Target, UPF0235 protein MAMC_01972 from Verrucomicrobiota: MKGKETKSTQPSRSHSNRLIVRVVPNARRTEIAGGGDGVVRVRLQAPATEGRANEELIRFLAEVFGTRRSRVVLVRGEKAREKCLEIREWQGNGESAEGYAVRWAERAAALRGGSR

Starting nanobody, numbered sequentially along the chain: QVQLVESGGGLVQAGGSLRLSCAASGFTVSDYTMAWFRRAPGKEREFVAAIIGHLISTYYTDSVKGRFTISRDHAKNTVSLQMNSLRPEDTAVYYCARRRPKKDFTAPEGYGYWGQGTRVTVSA

Computed backbone of the complex, before any changes:
């Protein structure tokens, strides 16, 4: 972590608005499958072709973070299974984007209804 | 232009069932997260159930799990709430809402469009 006075400008720490995900396409459900070690695993219903997985991932993360799709920006890994996304203007209140995503997944699991 | 119209409310005895319907116009329900909220007398709106965007996943507050089922019909462009085993504490005005991402999907502030509501009264 860089010093506070010189840092004045850059939140580039692990508490930033960036999220490293590893995607698994062609899944039965779009969901967060795990996280907590620097990478959030995300299963996607969409096929891996023609940017469909990326589109599905962006729509899903916008829902997770409670924000508009235009604020979810794919920064790196457009064609890779490991991707970096930025959640622009998201305020974590001391919680990292990864931590928030894992907590969201736990809440969603607690609220899930039956198999349908 | 976006419009949500609830129907199906009424008076029912405890243990009974009702099916609420929400007819949507001006958008396709399958493209958005849709939810039901309710407001009991003297209380704030509380989350009841949601069906997430284009996904098949559904979510429920604890007090209604196993009793209520949210569903949508793409052909009719409607969202429904089947309410079984009704209890007096389910008495409320029920609102259909369309997601506008701003906060968590269980918070009323995360929804930008609302119906006028349909009243459900469950007598003991």
């Amino acid at each position: 972590m860089k010093g506070k006075e010189t840092k004045s400008t850059q939140p580039s720490r692990s508490h930033s608005n960036r999220l490293i995900v590893r995607v698994v396409p062609n899944a039965r459900r779009t969901e967060i499958a795990g996280g907590g070690d620097g990478v959030v695993r995300v299963r996607l219903q969409a096929p891996a072709t023609e940017g469909r997985a990326n589109e599905e991932l962006i729509r899903f993360l916008a829902e997770v973070f409670g924000t508009r799709r235009s604020r979810v920006v794919l920064v790196r890994g457009e064609k890779a299974r490991e991707k970096c996304l930025e959640i622009r203007e998201w305020q974590g209140n001391g919680e990292s984007a990864e931590g928030y995503a894992v907590r969201w997944a736990e809440r969603a699991a607690a609220l899930r209804g039956g198999s349908r | 232009q976006v419009q949500l119209v609830e129907s199906g409310g009424g008076l029912v005895q405890a243990g009974g069932s009702l099916r609420l319907s929400c007819a949507a116009s001006g958008f396709t329900v399958s493209d958005y997260t849709m939810a039901w909220f309710r407001r009991a007398p003297g209380k704030e709106r509380e989350f009841v159930a949601a069906i997430i965007g284009h996904l098949i996943s559904t979510y429920y507050t604890d007090s209604v799990k196993g009793r209520f089922t949210i569903s949508r019909d793409h052909a009719k462009n409607t969202v429904s709430l089947q309410m079984n085993s009704l209890r007096p504490e389910d008495t409320a005005v029920y609102y259909c809402a369309r997601r506008r991402p701003k906060k968590d999907f269980t918070a009323p502030e995360g929804y930008g469009y609302w119906g006028q509501g349909t009243r459900v009264t469950v007598s003991a």

All structures and outcomes below were computed, and none was confirmed by experiment.

## Round 1: L55->R/Y59->L

The CDR2 mutations L55->R/Y59->L were strongly disfavored by the calculation relative to the starting sequence, which remained the working design. Binder L55 had rested against target T30, while binder Y59 had covered target A108, L111 and R112 at the end of a helix. The variant could not be placed reliably on the target. Either the new charge or the loss of the aromatic ring may have been responsible.

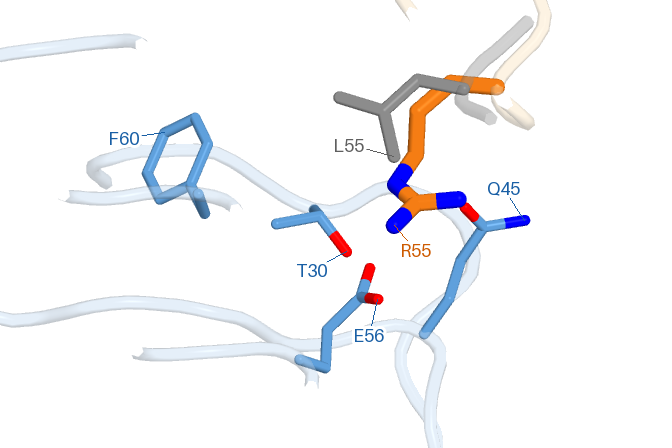
L55->R is overlaid on the earlier pose near target T30, Q45, E56 and F60, with the old side chain gray, the new one orange and the target residues blue. These views use one predicted model apiece and draw its polar contacts as dashes; the text follows the consensus of the predictions, so the two can differ.

## Round 2: R99->K/P101->S

In CDR3, R99->K/P101->S was predicted to be highly deleterious and was dropped. Binder R99 had formed a salt bridge with target E63, and binder P101 had leaned on target T67. No dependable binding geometry emerged. Lysine keeps the charge but lacks arginine's branched hydrogen-bonding group, and serine frees a backbone that proline restrains, so either could have hurt.

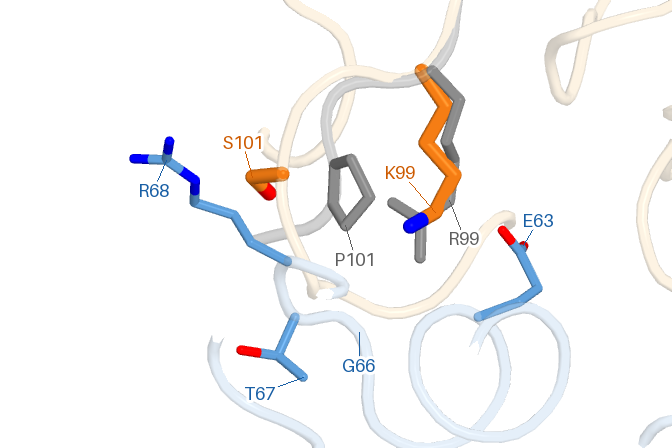
R99->K/P101->S is overlaid on the earlier pose beside target E63, G66, T67 and R68.

## Round 3: K102->F

The CDR3 mutation K102->F was predicted to stabilize the complex greatly and entered the working design. The lysine had offered only a main-chain hydrogen bond to target G66. Phenylalanine bonded through its backbone to target F65 instead and nestled its ring among target F65, T67, I87, E89, W90 and Q91. Filling this partly hydrophobic pocket probably drove the gain.

The binder also shifted. Its T33 hydrogen bond and R99 salt bridge to target E63 were lost, while its H54 backbone bonded to that glutamate. Binder I52 and L55 reached target W104 and F60, respectively.

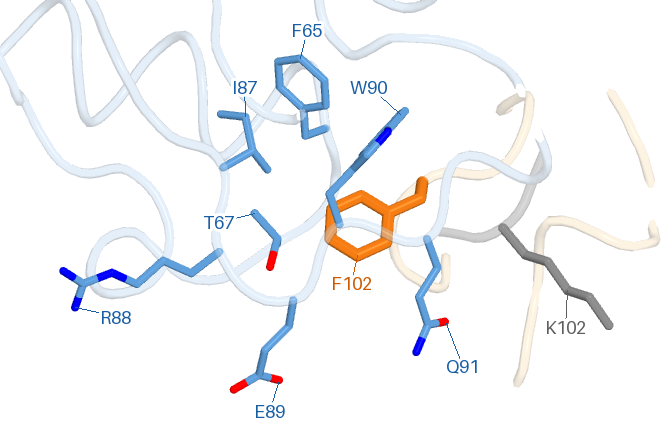
K102->F is shown among target F65, T67, I87, E89, W90 and Q91, with the old binder overlaid on the new pose.

## Round 4: P101->A/F102->W

P101->A/F102->W underperformed the working design in silico and was not kept. Alanine exchanged proline's close fit against target G66 and T67 for a main-chain hydrogen bond to G66. Tryptophan kept the backbone bond to target F65 and lay against target W90, Q91 and Y100, bonding to the Q91 backbone, but no longer touched T67, I87 or E89. The larger ring may have fitted the pocket less well, although the alanine could share the cost.

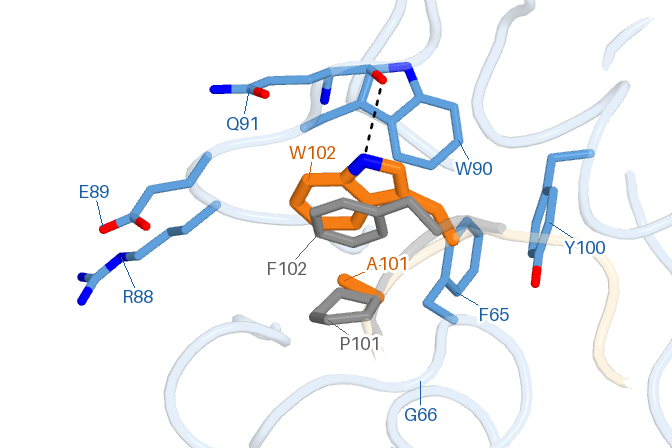
P101->A/F102->W is shown with target F65, G66, W90, Q91 and Y100.

## Round 5: R99->E

The calculation heavily disfavored R99->E, so arginine stayed. In the shifted pose, binder R99 had hydrogen-bonded to target Y100 and to the backbone of target E63 and V64. Glutamate cannot donate hydrogen bonds to backbone carbonyls and would bring negative charge near target E63, which may explain why the variant found no convincing placement.

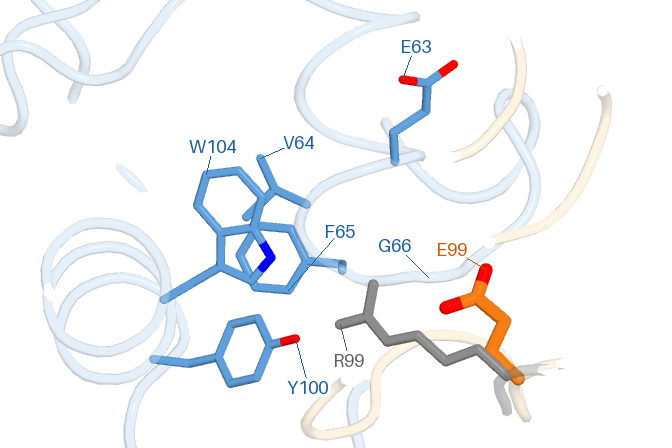
R99->E is overlaid on the earlier pose near target E63, V64, G66 and Y100.

## Round 6: P101->Y/F105->E

The CDR3 pair P101->Y/F105->E was predicted to destabilize the complex severely and was discarded. Binder P101 had sat against target G66 and T67, and binder F105 against the helical face formed by target W104, R107, A108 and L111. The new complex was too uncertain to interpret. A carboxylate plausibly suited that largely nonpolar face poorly, but its effect could not be separated from the tyrosine's.

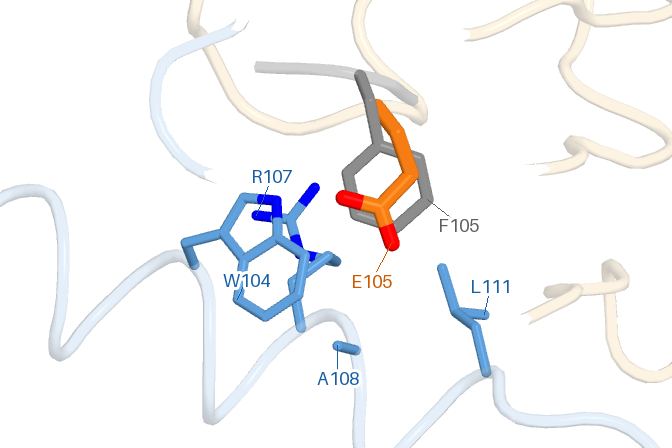
F105->E is overlaid on the earlier pose beside target W104, R107, A108 and L111.

## Round 7: L55->W/R99->Y

L55->W/R99->Y underperformed by a wide margin in silico, leaving the working design unchanged. Binder L55 had fitted against target F60 and E63, while binder R99 had supplied hydrogen bonds nearby. Both replacements were bulky aromatics that might have crowded the interface, but no trustworthy structure was available to check this.

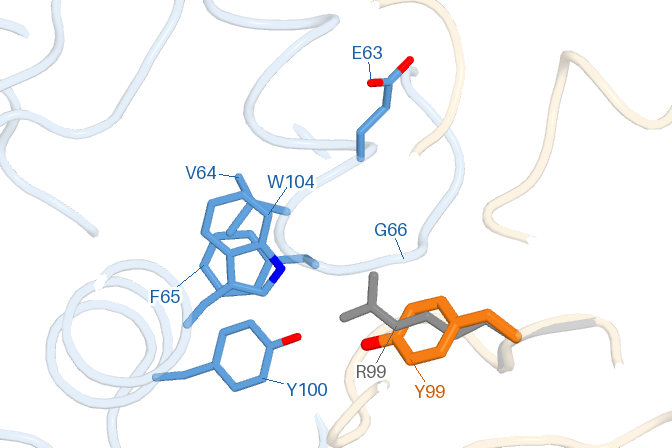
R99->Y is overlaid on the earlier pose near target E63, V64, Y100 and W104.

## Round 8: H54->N

H54->N, in CDR2, was predicted to be deleterious and was set aside. Histidine had lain along target R59 and E63 and hydrogen-bonded to the glutamate through both side chain and backbone. Asparagine made no lasting contact, and binder I52 lost touch with target W104. The smaller amide apparently could not replace a ring against this helix.

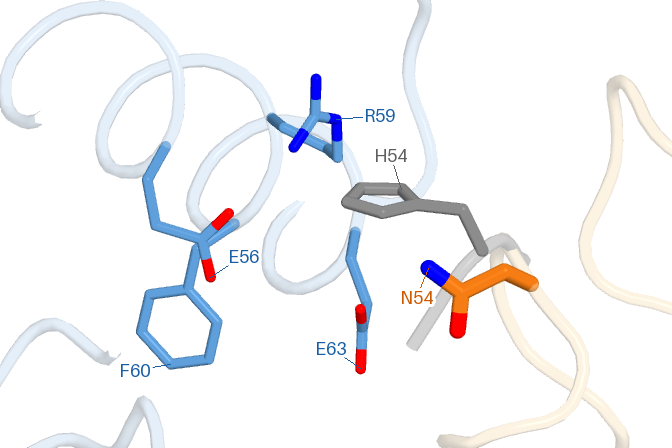
H54->N is shown with target E56, R59, F60 and E63.

## Round 9: F102->D

F102->D was sharply disfavored by the calculation, and phenylalanine was retained. Aspartate preserved the main-chain bond to target F65 but otherwise touched only target W90. Binder T33 regained its hydrogen bond to target E63, evidently too little compensation. The value of position 102 therefore seemed to lie in filling the pocket, which a short, charged side chain could not do.

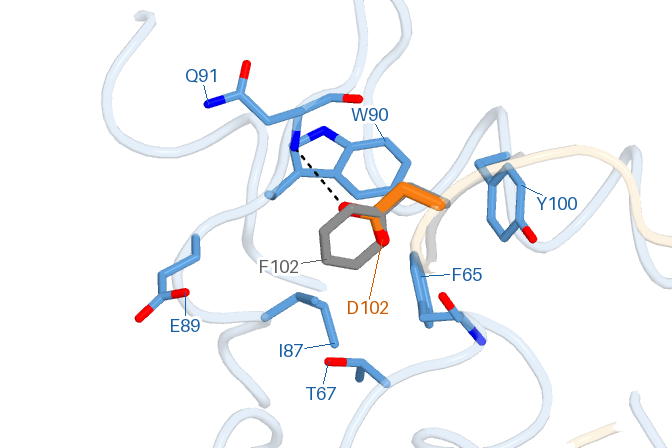
F102->D is shown with target F65, T67, I87, E89, W90 and Q91.

## Round 10: K103->V

The CDR3 mutation K103->V was predicted to destabilize the complex and was not adopted. Both residues merely grazed target Y100, and binder R99 and D104 even gained contacts with target G66 and R107, respectively. The contacts did not explain this result.

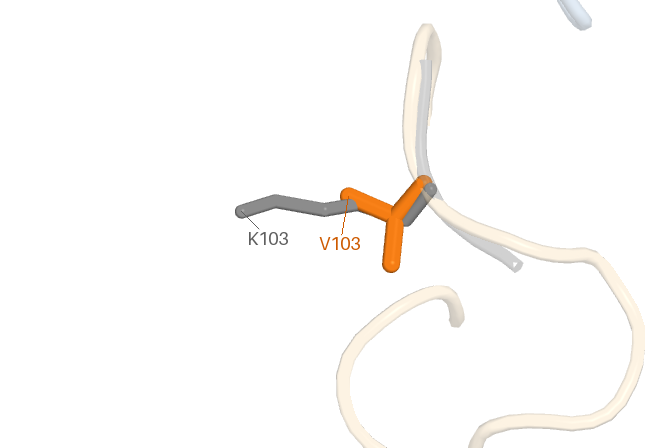
K103->V is shown with no target residue close enough to be drawn.

## Round 11: Y59->W/P101->N

A strongly deleterious effect was predicted for Y59->W/P101->N, and neither mutation was carried forward. Binder Y59 had spanned target A108, L111 and R112, hydrogen-bonding to the last, while binder P101 had met target G66 and T67. The variant's position was unresolved, leaving both the larger ring and the loss of proline as possible causes.

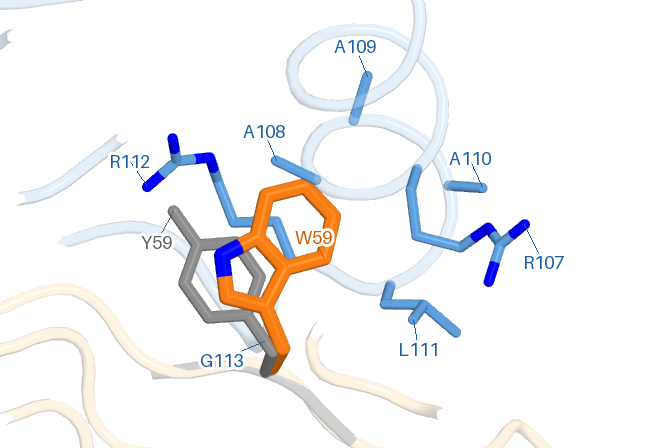
Y59->W is overlaid on the earlier pose beside target residues R107 through G113.

## Round 12: I52->S

I52->S, in CDR2, outperformed the working design in silico and was carried forward. Isoleucine had touched target E63 and W104. Serine gave up the tryptophan contact but hydrogen-bonded to the glutamate, as the backbone of binder G53 now did too. A small residue probably accommodated this carboxylate better than a branched hydrocarbon. Elsewhere, binder R99 settled against target G66, and binder F105 lost contact with target L111.

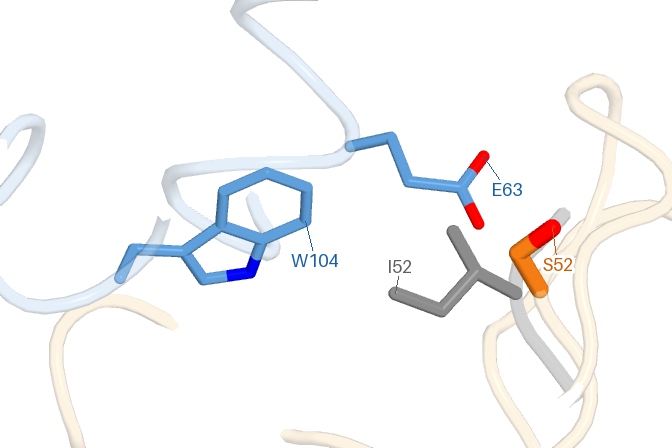
I52->S is shown with target E63 and W104.

## Round 13: R99->W

The calculation disfavored R99->W, and it was not kept. Tryptophan lay across target V64, F65 and G66 but lacked arginine's hydrogen bonds to target Y100 and the V64 backbone. Binder D104 also lost a salt bridge with target R103, binder F105 traded target A108 for L111, and binder T106 parted from that leucine. The added nonpolar contact seemingly did not repay the polar losses.

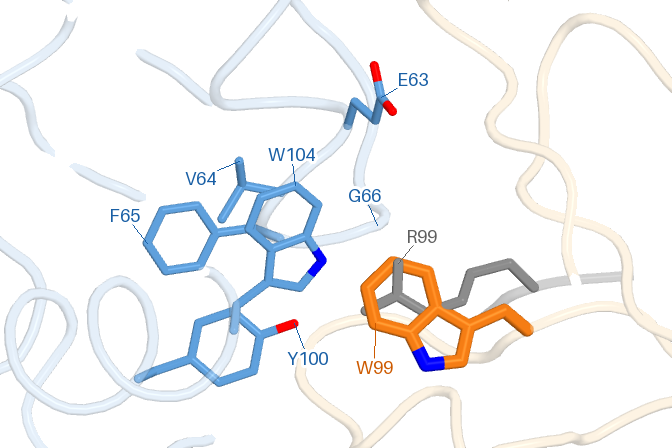
R99->W is shown with target V64, F65, G66 and Y100.

## Round 14: S52->G

S52->G was predicted to be neutral, so serine stayed. Glycine only brushed target E63, losing serine's hydrogen bond, while the backbone of binder L55 gained one to the same glutamate. This suggested that the benefit in round 12 came largely from removing isoleucine's bulk, or that a backbone bond could stand in for the hydroxyl.

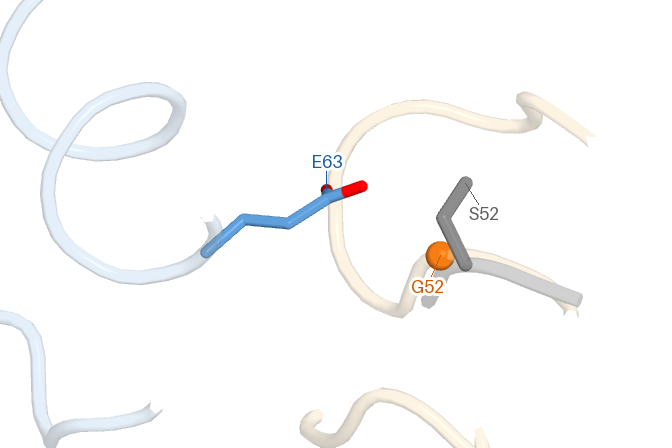
S52->G is shown with target E63.

## Round 15: Y59->E

Y59->E was predicted to destabilize the complex drastically and was rejected. It removed the ring that had covered target A108, L111 and R112, and no credible arrangement of the two proteins remained. Although glutamate could in principle pair with target R112, this site appeared to depend more on tyrosine's shape and flat surface than on charge.

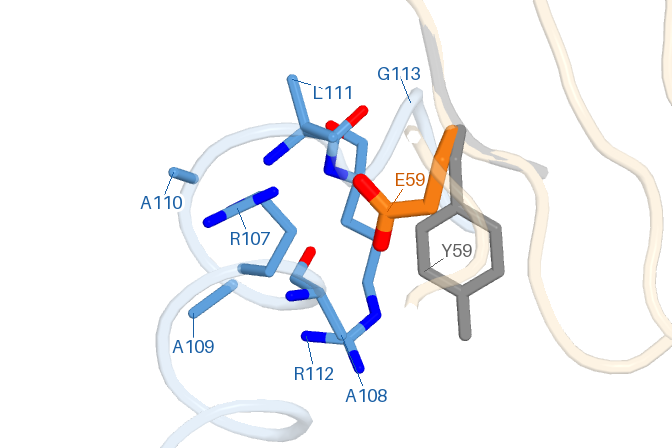
Y59->E is overlaid on the earlier pose beside target residues R107 through G113.

## Round 16: P101->H

In silico, P101->H underperformed, and proline was retained. Histidine preserved the contacts with target G66 and T67 and added hydrogen bonds to both and to target R71, while binder F105 regained target L111. These gains did not account for the result. Proline's value may instead have lain in restraining CDR3.

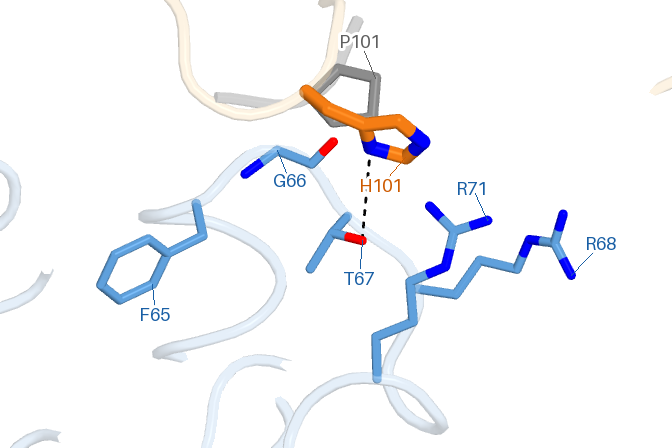
P101->H is shown with target G66, T67, R68 and R71.

## Round 17: H54->Y/T106->E

H54->Y/T106->E, spanning CDR2 and CDR3, was predicted to be beneficial, and both mutations joined the working design. Histidine had rested on target R59, whereas tyrosine extended across target R59, F60 and E63 and kept the backbone bond to E63. Glutamate stayed against target R107 and L111 and turned threonine's hydrogen bond with R107 into a salt bridge.

Binder L55 also replaced binder G53 in bonding to target E63, and binder F105 again met target L111. Broader ring contact and charge pairing were both plausible contributors, but neither mutation was tested alone.

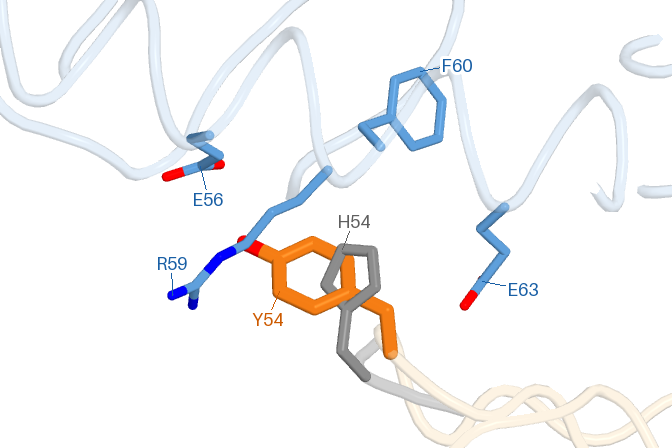
H54->Y is shown with target E56, R59, F60 and E63.

## Round 18: Y54->P/F105->W

Y54->P/F105->W was strongly disfavored by the calculation and was dropped. Proline touched only target E63, and the hydrogen bonds to that glutamate from binder positions 52, 54 and 55 disappeared. Tryptophan kept phenylalanine's partners, target W104, A108 and L111. Proline, which has no backbone amide hydrogen to donate, was the likelier cause, though the pairing left this unproven.

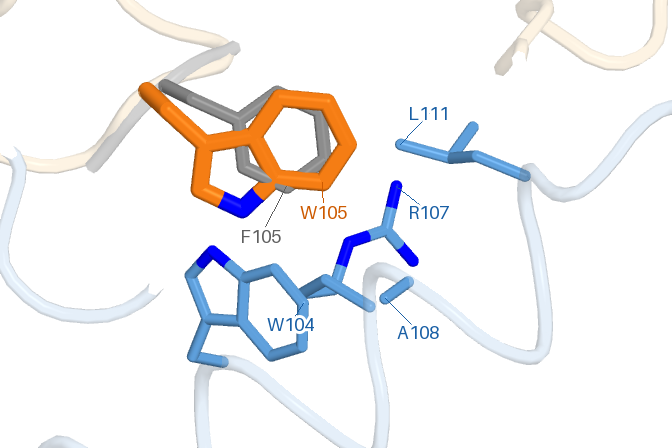
F105->W is shown with target W104, R107, A108 and L111.

## Round 19: R99->L

R99->L greatly underperformed in silico, so the working design stood. Arginine had lain against target G66 and hydrogen-bonded to target Y100, whereas the leucine variant gave no well-defined complex. Leucine presumably lacked the reach and polar tip this site favored.

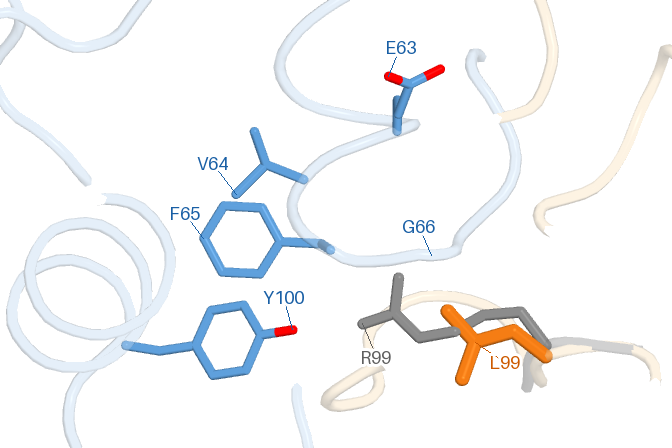
R99->L is overlaid on the earlier pose near target E63, V64, G66 and Y100.

## The final design and the target's preferences

The best design in the series carried I52->S/H54->Y/K102->F/T106->E. It far outperformed the starting sequence in silico, and its interface was predicted with confidence.

Final sequence: QVQLVESGGGLVQAGGSLRLSCAASGFTVSDYTMAWFRRAPGKEREFVAAISGYLISTYYTDSVKGRFTISRDHAKNTVSLQMNSLRPEDTAVYYCARRRPFKDFEAPEGYGYWGQGTRVTVSA

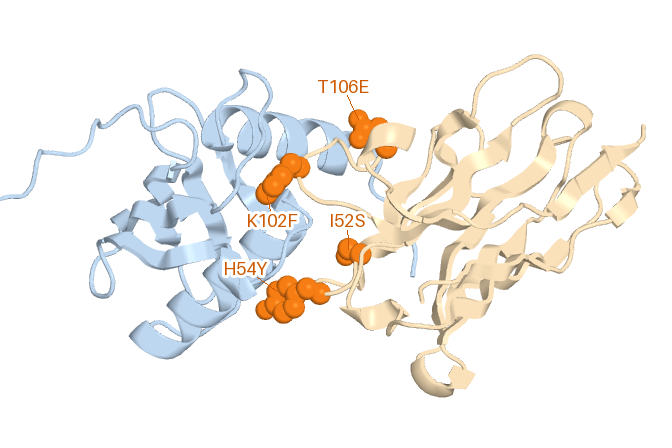
The whole final complex is shown with the target pale blue, the binder pale orange and the side chains that differ from the start as orange spheres.

In CDR3, the predictions favored phenylalanine at binder position 102, the clearest single gain, in the pocket around target F65, I87 and W90. They preferred arginine at 99 and proline at 101 beside the target's G66 loop. Along the target helix from R103 to L111, the favored design placed binder F105 on the nonpolar face, with binder D104 and E106 pairing with target R103 and R107, although none of these binder positions was varied alone.

In CDR2, the predictions favored a small residue at 52 and an aromatic ring at 54, with backbone hydrogen bonds available to target E63. Binder L55, against target F60, was changed only in pairs. Tyrosine was preferred at binder position 59, flanked by main-chain bonds from binder T58 and Y60 to target G113 and L111.

The calculations argued against acidic residues at binder positions 59, 99 and 102, and against every tested variant that replaced binder R99 or P101. They also disfavored valine at 103 and histidine at 101 despite added contacts, so a busier interface did not by itself mean stronger predicted binding.